A tryptophan on a helix is the landmark of this site on a putative pre-16S rRNA nuclease from Pseudomonadota. The site also takes in a neighbouring glutamate, a stretch of strands and a loop bearing a methionine and a leucine. An 85-residue minibinder meets this surface mainly with its first helix. All structures and binding effects described here are computed, not measured.

Target sequence: MSLDQALSVPASQQSFLAFDFGLKRTGVAVGNRMLRQATPQATVVAEGDARFAHIEKRIKEWAPDALVVGVPFHPDGASHENTLRAQKFARQLRGRFGLNVYEVDERYSTTEAISAGAKDADAASACIILEQFLRSLP

Starting binder sequence: SPDNELLLGGLTLAELIFMWNRFSNAQLRRRGIAPEDPTQEDMERIVEEFLAKVAQARGDDDDFYLSLLGSEEALEDFRALRRRR

Modelled complex:
């Protein structure tokens, strides 16, 4: 996230729910600005519109101030199909829940380093995305 | 598991985040600060109050947790979070 985007995050936005979007599995993490740390939450295993009912329950449970979505790109910054899917997912979150949604460029995270031994790789990836976002905030 | 490591007040990270979210929202309302309006200084003071109160935690003291969480509904959700440890 650029410096200008980081400065646009209001000080009142302290807690966040983050997503690593996939067509069948969406990794989930929760974190806050005070601690600059994230913890994994159970992955949402759902497809199509059914996923949003699960996400709504998580939003009610955690009462986040805003949401975060990881967005994958080709290494040179070009978009690919998963880029477009993640961006569409972010728009759907904004429209359905009326929360600010921040997009994090996954090229600047270490999500690729998550080992096969991770208990829930999707949730671990969401944690890394969220911790990258939190570290970028003033 | 790292996500079950006990931190300040004998709480996991998830529990601290859950309590912080309720406490901070209640504090903004109590102080008459609209959610989009707090200064960094406002938030720093609220954080200090939260950490001081959490440092006083005495194990499974539901009255203590209720005072931080602000409602019985939030307390029940907190209990459910603790059961998932």
């Amino acid at each position: 996230m650029s410096l200008d985007q980081a400065l646009s995050v209001p000080a009142s936005q302290q807690s966040f729910l983050a997503f690593d979007f996939g067509l069948k599995r969406t990794g989930v993490a929760v974190g806050n600005r005070m601690l600059r740390q994230a913890t994994p939450q159970a992955t949402v295993v759902a497809e199509g519109d059914a996923r949003f009912a699960h996400i709504e329950k998580r939003i009610k449970e955690w009462a986040p101030d805003a949401l975060v979505v990881g967005v994958p790109f080709h290494p040179d910054g070009a978009s690919h199909e998963n880029t477009l899917r993640a961006q569409k997912f972010a728009r759907q979150l904004r429209g359905r829940f009326g929360l600010n949604v921040y997009e994090v460029d996954e090229r600047y995270s270490t999500t690729e380093a998550i080992s096969a031994g991770a208990k829930d790789a999707d949730a671990a990836s969401a944690c890394i995305i969220l911790e990258q976002f939190l570290r970028s905030l003033p | 598991s790292p996500d079950n490591e006990l931190l300040l007040g004998g709480l996991t990270l998830a529990e601290l985040i859950f309590m912080w979210n309720r406490f901070s929202n209640a504090q903004l309302r109590r102080r008459g600060i609209a959610p989009e309006d707090p200064t960094q200084e406002d938030m720093e003071r609220i954080v200090e109050e939260f950490l001081a109160k959490v440092a006083q935690a005495r194990g499974d003291d539901d009255d203590f947790y209720l005072s931080l969480l602000g409602s019985e509904e939030a307390l029940e959700d907190f209990r459910a979070l603790r059961r998932r440890r």

The tryptophan, target Trp62, is surrounded by binder Ile17, Phe18 and Leu81, while target Met34 meets binder Trp20, Val47 and Phe50. Every change is made in the binder, and each mutant is compared with the parent sequence, meaning the best design up to that point.

## Mutant 1: F50W

Phe50, in the binder's second helix, rests against target Met34. With F50W, predicted affinity is essentially unchanged, and the parent sequence stays. Tryptophan touches the same methionine, so its larger ring seems to add nothing useful.

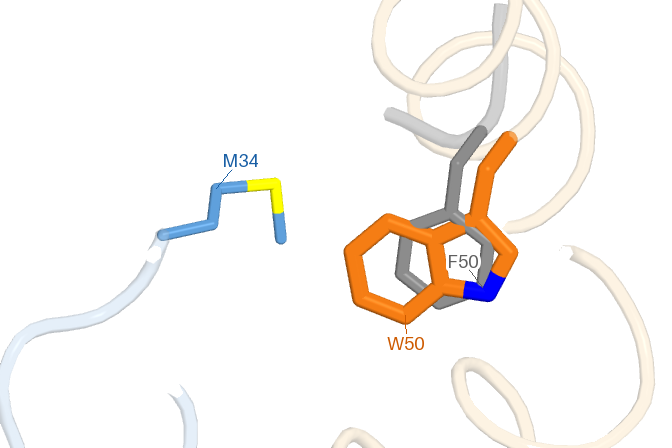
F50W beside target Met34, with the old side chain in gray, the new one in orange and the target in blue. In every panel, a dashed line is a polar contact in that particular model; the text goes by what most predictions agree on, which may be fewer bonds.

## Mutant 2: N21M

N21M replaces a first-helix asparagine that hydrogen-bonds to target Ser15 and the backbone of target Trp62. The mutant is predicted to bind more weakly and is set aside. It cannot be placed reliably on the target, so the cause is uncertain, but a long, flexible methionine may fit poorly so near the target backbone.

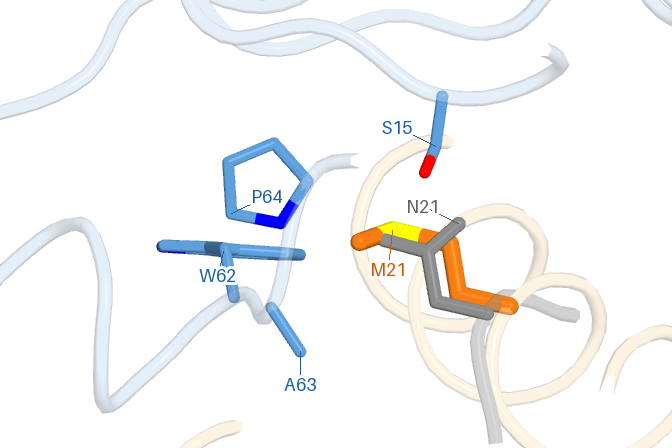
N21M with target Ser15, Trp62, Ala63 and Pro64.

## Mutant 3: I17Y

Binder Ile17, in the first helix, lies against target Val30, Gly31, Asn32 and Trp62. With I17Y, predicted affinity falls sharply, and the change is dropped. No dependable bound arrangement emerges. A plausible reading is that tyrosine is too bulky for the space between the strand and the tryptophan.

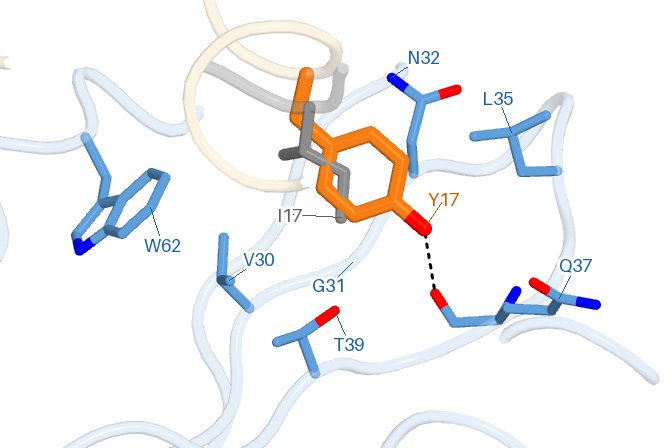
I17Y among target residues including Val30, Gly31, Asn32 and Trp62.

## Mutant 4: I17N

I17N puts a polar side chain of similar size where isoleucine touches that same strand and target Trp62. The predicted effect is neutral, and isoleucine stays.

Asn17 contacts target Ser15 and hydrogen-bonds to target Asn32, and the binder shifts. Its Leu13 leaves target Leu35 and Gln37 for Val30 and Trp62, while its Asp3 trades target Pro40 for a hydrogen bond to Gln41. These contacts may compensate for the isoleucine, a reminder that similar outcomes can conceal different interfaces.

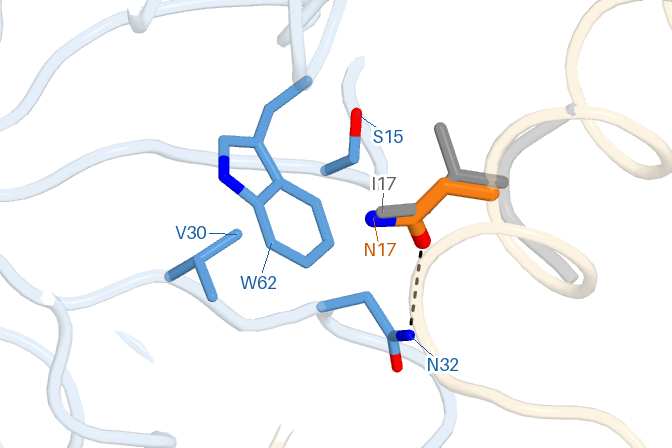
I17N with target Ser15, Val30, Asn32 and Trp62, the old binder laid onto the new pose.

## Mutant 5: F18T

F18T removes a first-helix aromatic ring that leans on target Trp62. This mutant underperforms in silico and is not kept. Its position on the target is uncertain, though a small, polar threonine probably covers the tryptophan less well than phenylalanine does.

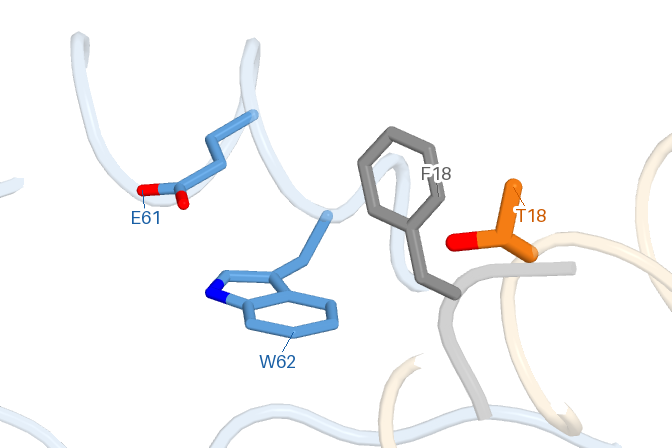
F18T beside target Glu61 and Trp62.

## Mutant 6: L81E

Leu81 reaches target Trp62 from the binder's fourth helix. The predicted effect of L81E is negative, so leucine remains. There is no trustworthy model of the new contacts. Glutamate may be penalized both for replacing a nonpolar partner of the tryptophan and for bringing a like charge near target Glu61.

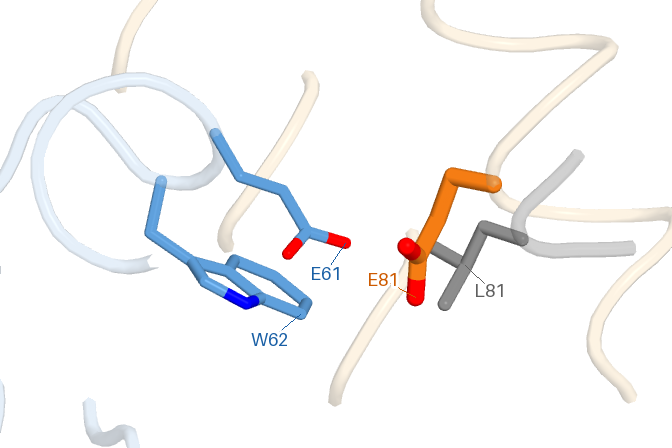
L81E with target Glu61 and Trp62.

## Mutant 7: W20S

W20S greatly shortens a first-helix side chain that contacts target Gln14 and Met34. Predicted affinity rises, and the mutant becomes the parent sequence.

Ser20 forms a hydrogen bond to target Asn32, while binder Leu13 loses touch with target Leu35. The gain may come from the new bond, from relief of crowding, or from both. A large hydrophobic residue can touch the target without being the best occupant of its position.

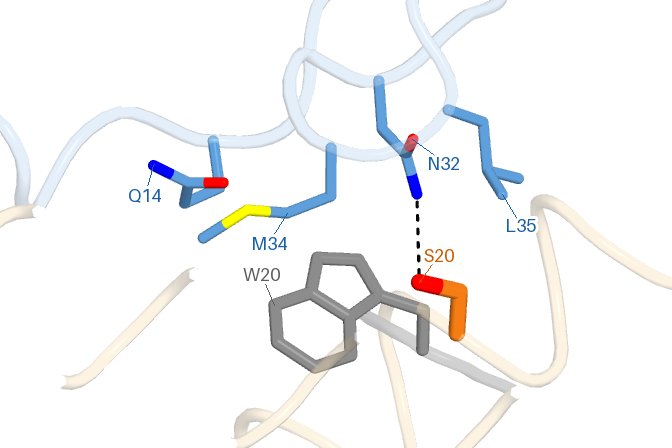
W20S with target Gln14, Asn32, Met34 and Leu35.

## Mutant 8: P38A

Pro38, in a binder loop, sits against target Ser12. The P38A mutant is predicted to bind much more tightly, and the change is carried forward.

Alanine only grazes target Ala11 and Ser12, which hardly explains so large an effect. The added contacts lie in the first helix: binder Ile17 settles against target Asn32, and binder Asn21 presses on target Ser15 and hydrogen-bonds to the backbone of Ala63. Removing the rigid proline perhaps lets the loop adjust and the helix seat better.

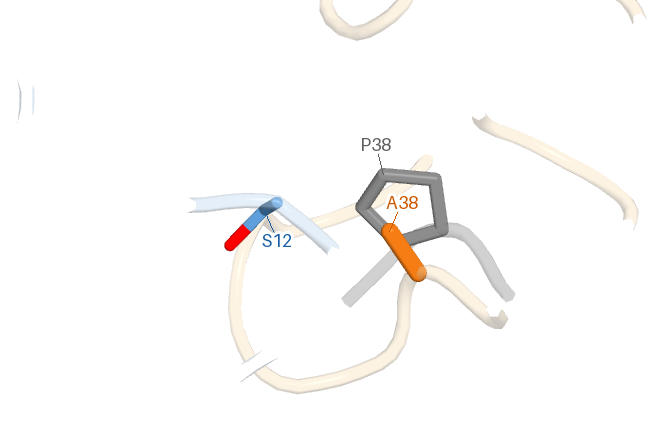
P38A beside target Ser12.

## Mutant 9: F18V

F18V exchanges the ring lying on target Trp62 for a small, branched hydrocarbon. Predicted affinity falls, and Phe18 is retained. Valine still reaches the tryptophan, which suggests that nonpolar contact alone is insufficient and that the breadth or aromatic character of the ring matters.

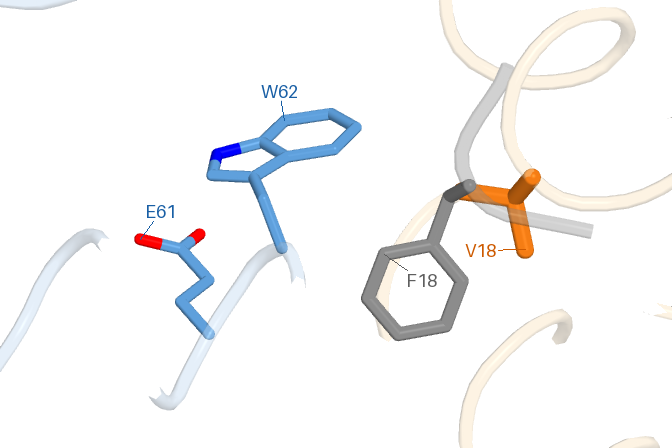
F18V with target Glu61 and Trp62.

## Mutant 10: F18E

F18E gives the same partner of target Trp62 a negative charge. The predicted effect is strongly negative, and the change is discarded. Glu18 makes only marginal contact with the tryptophan, and binder Leu81 loses its contact there too. The nonpolar cluster appears to loosen, possibly aggravated by repulsion from target Glu61.

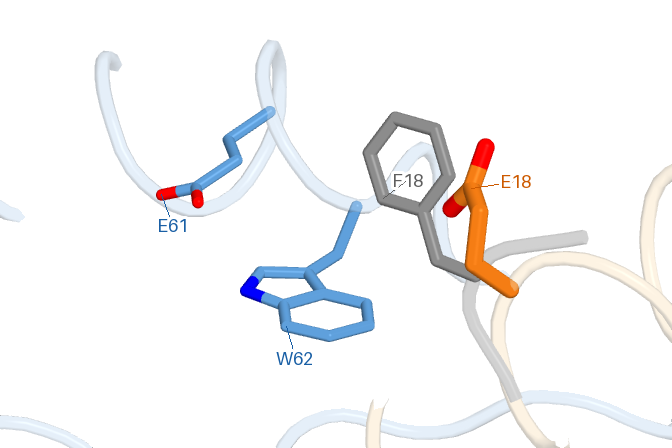
F18E next to target Glu61 and Trp62.

## Mutant 11: L13W

Binder Leu13, in the first helix, lies along target strand residues Gln37, Ala38 and Thr39. L13W underperforms the parent sequence in silico and is left behind. Tryptophan touches target Leu35 and Gln37 but gives up Ala38 and Thr39, and binder Ser20 loses its hydrogen bond to target Asn32. The extra bulk probably disturbs how the helix lies on the strands.

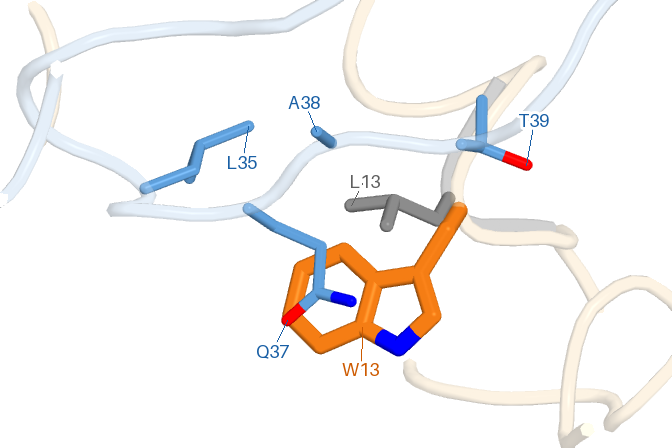
L13W with target Leu35, Gln37, Ala38 and Thr39.

## Mutant 12: N25K+D77M

N25K+D77M alters two binder helices. Asn25, in the first, only brushes target Asp65, and Asp77, in the fourth, has no persistent target contact. The double mutant outperforms in silico, and both changes enter the parent sequence.

Lys25 forms a salt bridge with target Asp65 and a hydrogen bond to the backbone of Ala63. Met77 lightly touches target Lys60 and Glu61, and binder Asn21 picks up its original hydrogen bond to the backbone of target Trp62. The lysine offers the more visible explanation, but removing an acid near Glu61 could also help, and neither change is tested alone.

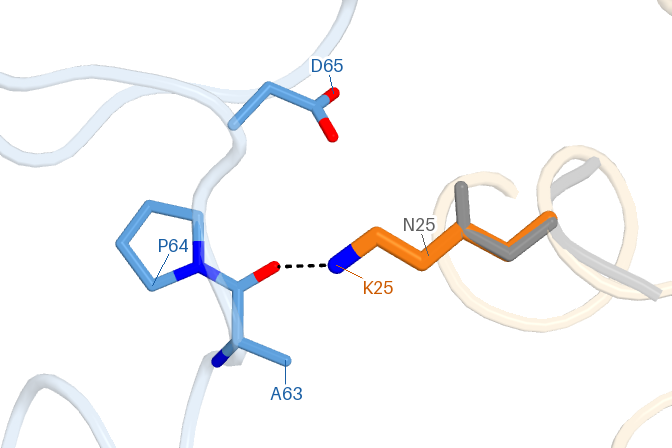
N25K with target Ala63, Pro64 and Asp65.

## Mutant 13: L13V

L13V trims the leucine that spans target Gln37, Ala38 and Thr39. Predicted affinity holds roughly level, and the change is not adopted. Valine keeps only the Thr39 contact, while binder Ser20 gains one with target Met34. This position seems to tolerate a loss of volume more readily than a large increase.

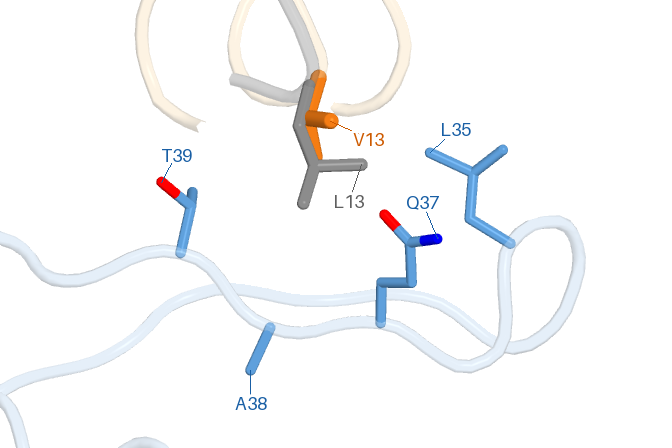
L13V alongside target Leu35, Gln37, Ala38 and Thr39.

## Mutant 14: N21V

Binder Asn21 now contacts target Ser15 and hydrogen-bonds to the backbone of Trp62 and Ala63. The N21V mutant is predicted to bind more tightly and takes over as the parent sequence.

Valine nestles against target Ser15 and Ala63, and binder Arg22 gains a hydrogen bond to the backbone of target Lys60. A buried amide must shed water, so its hydrogen bonds may be worth less than a compact nonpolar fit. The contrast with methionine points to shape, although that change is made in an earlier parent sequence.

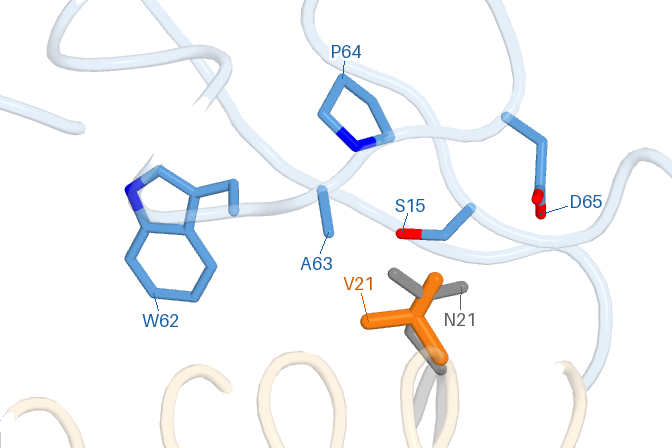
N21V with target Ser15, Trp62, Ala63, Pro64 and Asp65.

## Mutant 15: A80R

Ala80, in the binder's fourth helix, makes no lasting contact with the target. A80R performs about as well as the parent sequence in silico and is not retained. Arginine also finds no stable partner, which probably accounts for the result. The bond from binder Arg22 to the backbone of target Lys60 disappears at no evident cost.

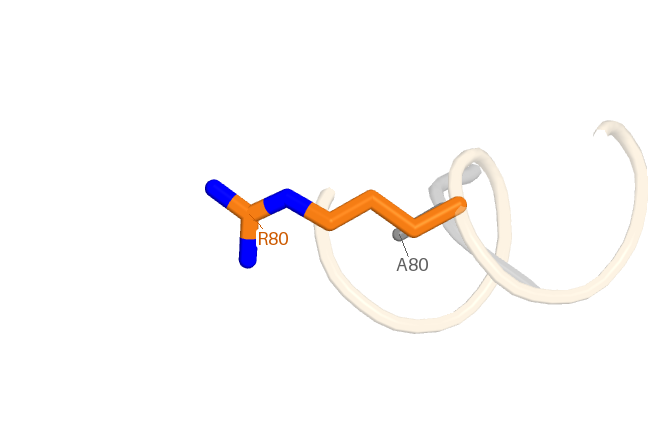
A80R, with no target residue close enough to be drawn.

## Mutant 16: V47M

V47M lengthens a second-helix side chain that touches target Met34. The predicted effect is negligible, and valine stays. Met47 keeps that contact and binder Glu44 joins it, but target Asn32 loses both its contact with binder Ile17 and its hydrogen bond to binder Ser20. The gains and losses may cancel.

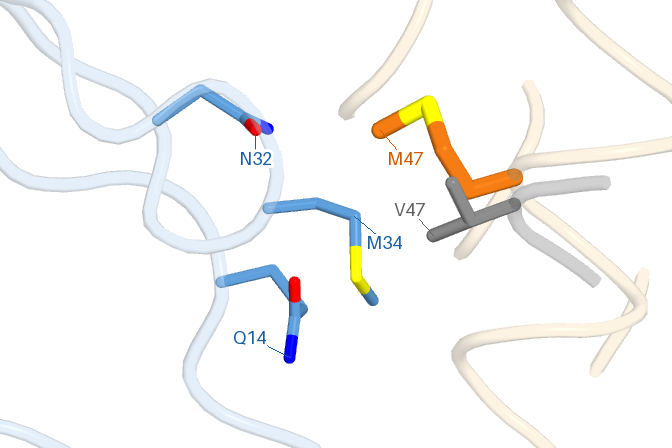
V47M with target Gln14, Asn32 and Met34.

## Mutant 17: E36D

E36D shortens an acidic binder loop residue that just skims target Ser12. The mutant is predicted to bind about as tightly as the parent sequence, which is kept. Aspartate has no consistent target contact, suggesting that the original touch contributes little.

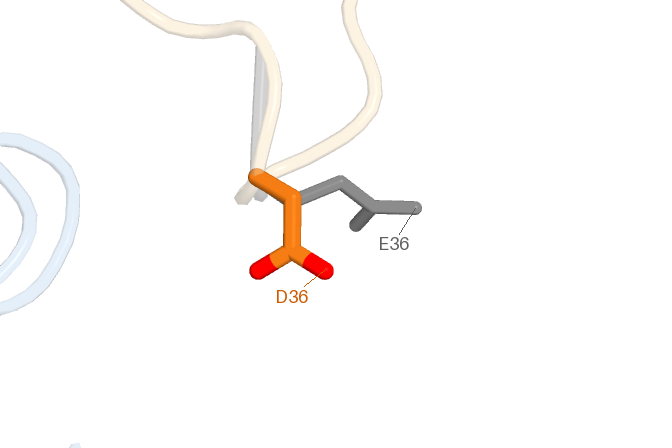
E36D, with no target residue near enough to be shown.

## Mutant 18: D3S

Asp3, in the loop at the binder's amino terminus, rests on target Pro40. D3S leaves predicted affinity much the same and is not carried forward. Serine makes glancing contact with target Thr39 and Pro40, and binder Arg22 loses its bond to the backbone of target Lys60. This edge of the interface appears undemanding.

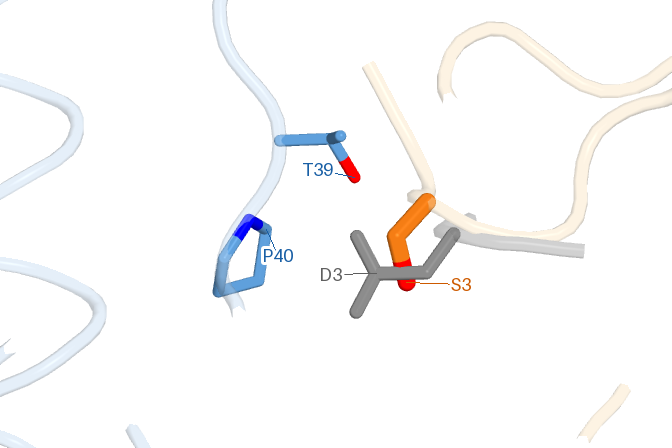
D3S beside target Thr39 and Pro40.

## The resulting design

The best design overall is mutant 14, which carries W20S+N21V+N25K+P38A+D77M. It is predicted to bind far more tightly than the starting binder, and its interface is modelled with confidence.

Final binder sequence: SPDNELLLGGLTLAELIFMSVRFSKAQLRRRGIAPEDATQEDMERIVEEFLAKVAQARGDDDDFYLSLLGSEEALEMFRALRRRR

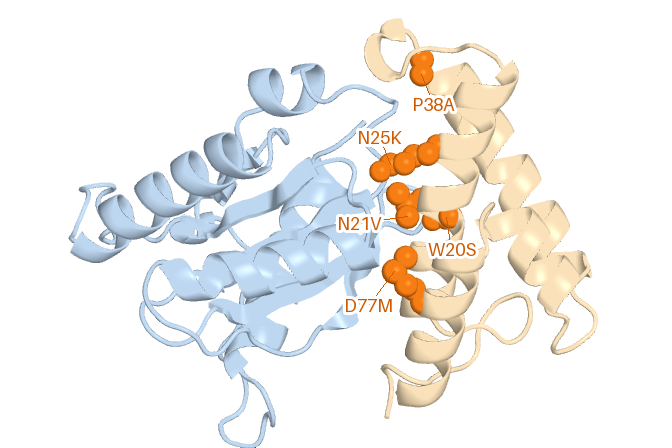
The whole final complex, with the target in pale blue, the binder in pale orange and the side chains that differ from the start as orange spheres.

## What the target wants

The predictions favor a nonpolar collar around target Trp62, formed by binder Ala14, Ile17, Phe18 and Leu81. Position 18 does best with phenylalanine, ahead of threonine, valine and glutamate, and position 81 prefers leucine to an acid. Position 17 calls for moderate size: isoleucine fits, and asparagine is tolerated with a shift of the binder.

Elsewhere on the first helix, the predictions favor modest side chains: leucine or valine at 13 against the target strand, serine at 20 to hydrogen-bond with target Asn32, and valine at 21 against target Ser15 and Ala63. In the binder loop, alanine is strongly preferred to proline at 38, probably for an indirect reason.

The target's acidic rim is met by basic residues. Binder Arg22 hydrogen-bonds to the backbone of target Lys60 and Glu61, and binder Arg84 pairs with Glu61, though neither arginine is varied. Lys25 and Met77 are favored as a pair. In the final model the lysine keeps its bond to the backbone of target Ala63, while its salt bridge to Asp65 is no longer seen.

Enlarging binder positions 47 and 50 around target Met34 brings no predicted gain, nor do the changes tried at 3, 36 and 80. What the predictions advise against is a large aromatic ring at 13, 17 or 20, a long methionine at 21, a small side chain at 18, and negative charge at 18 or 81, next to the target's tryptophan.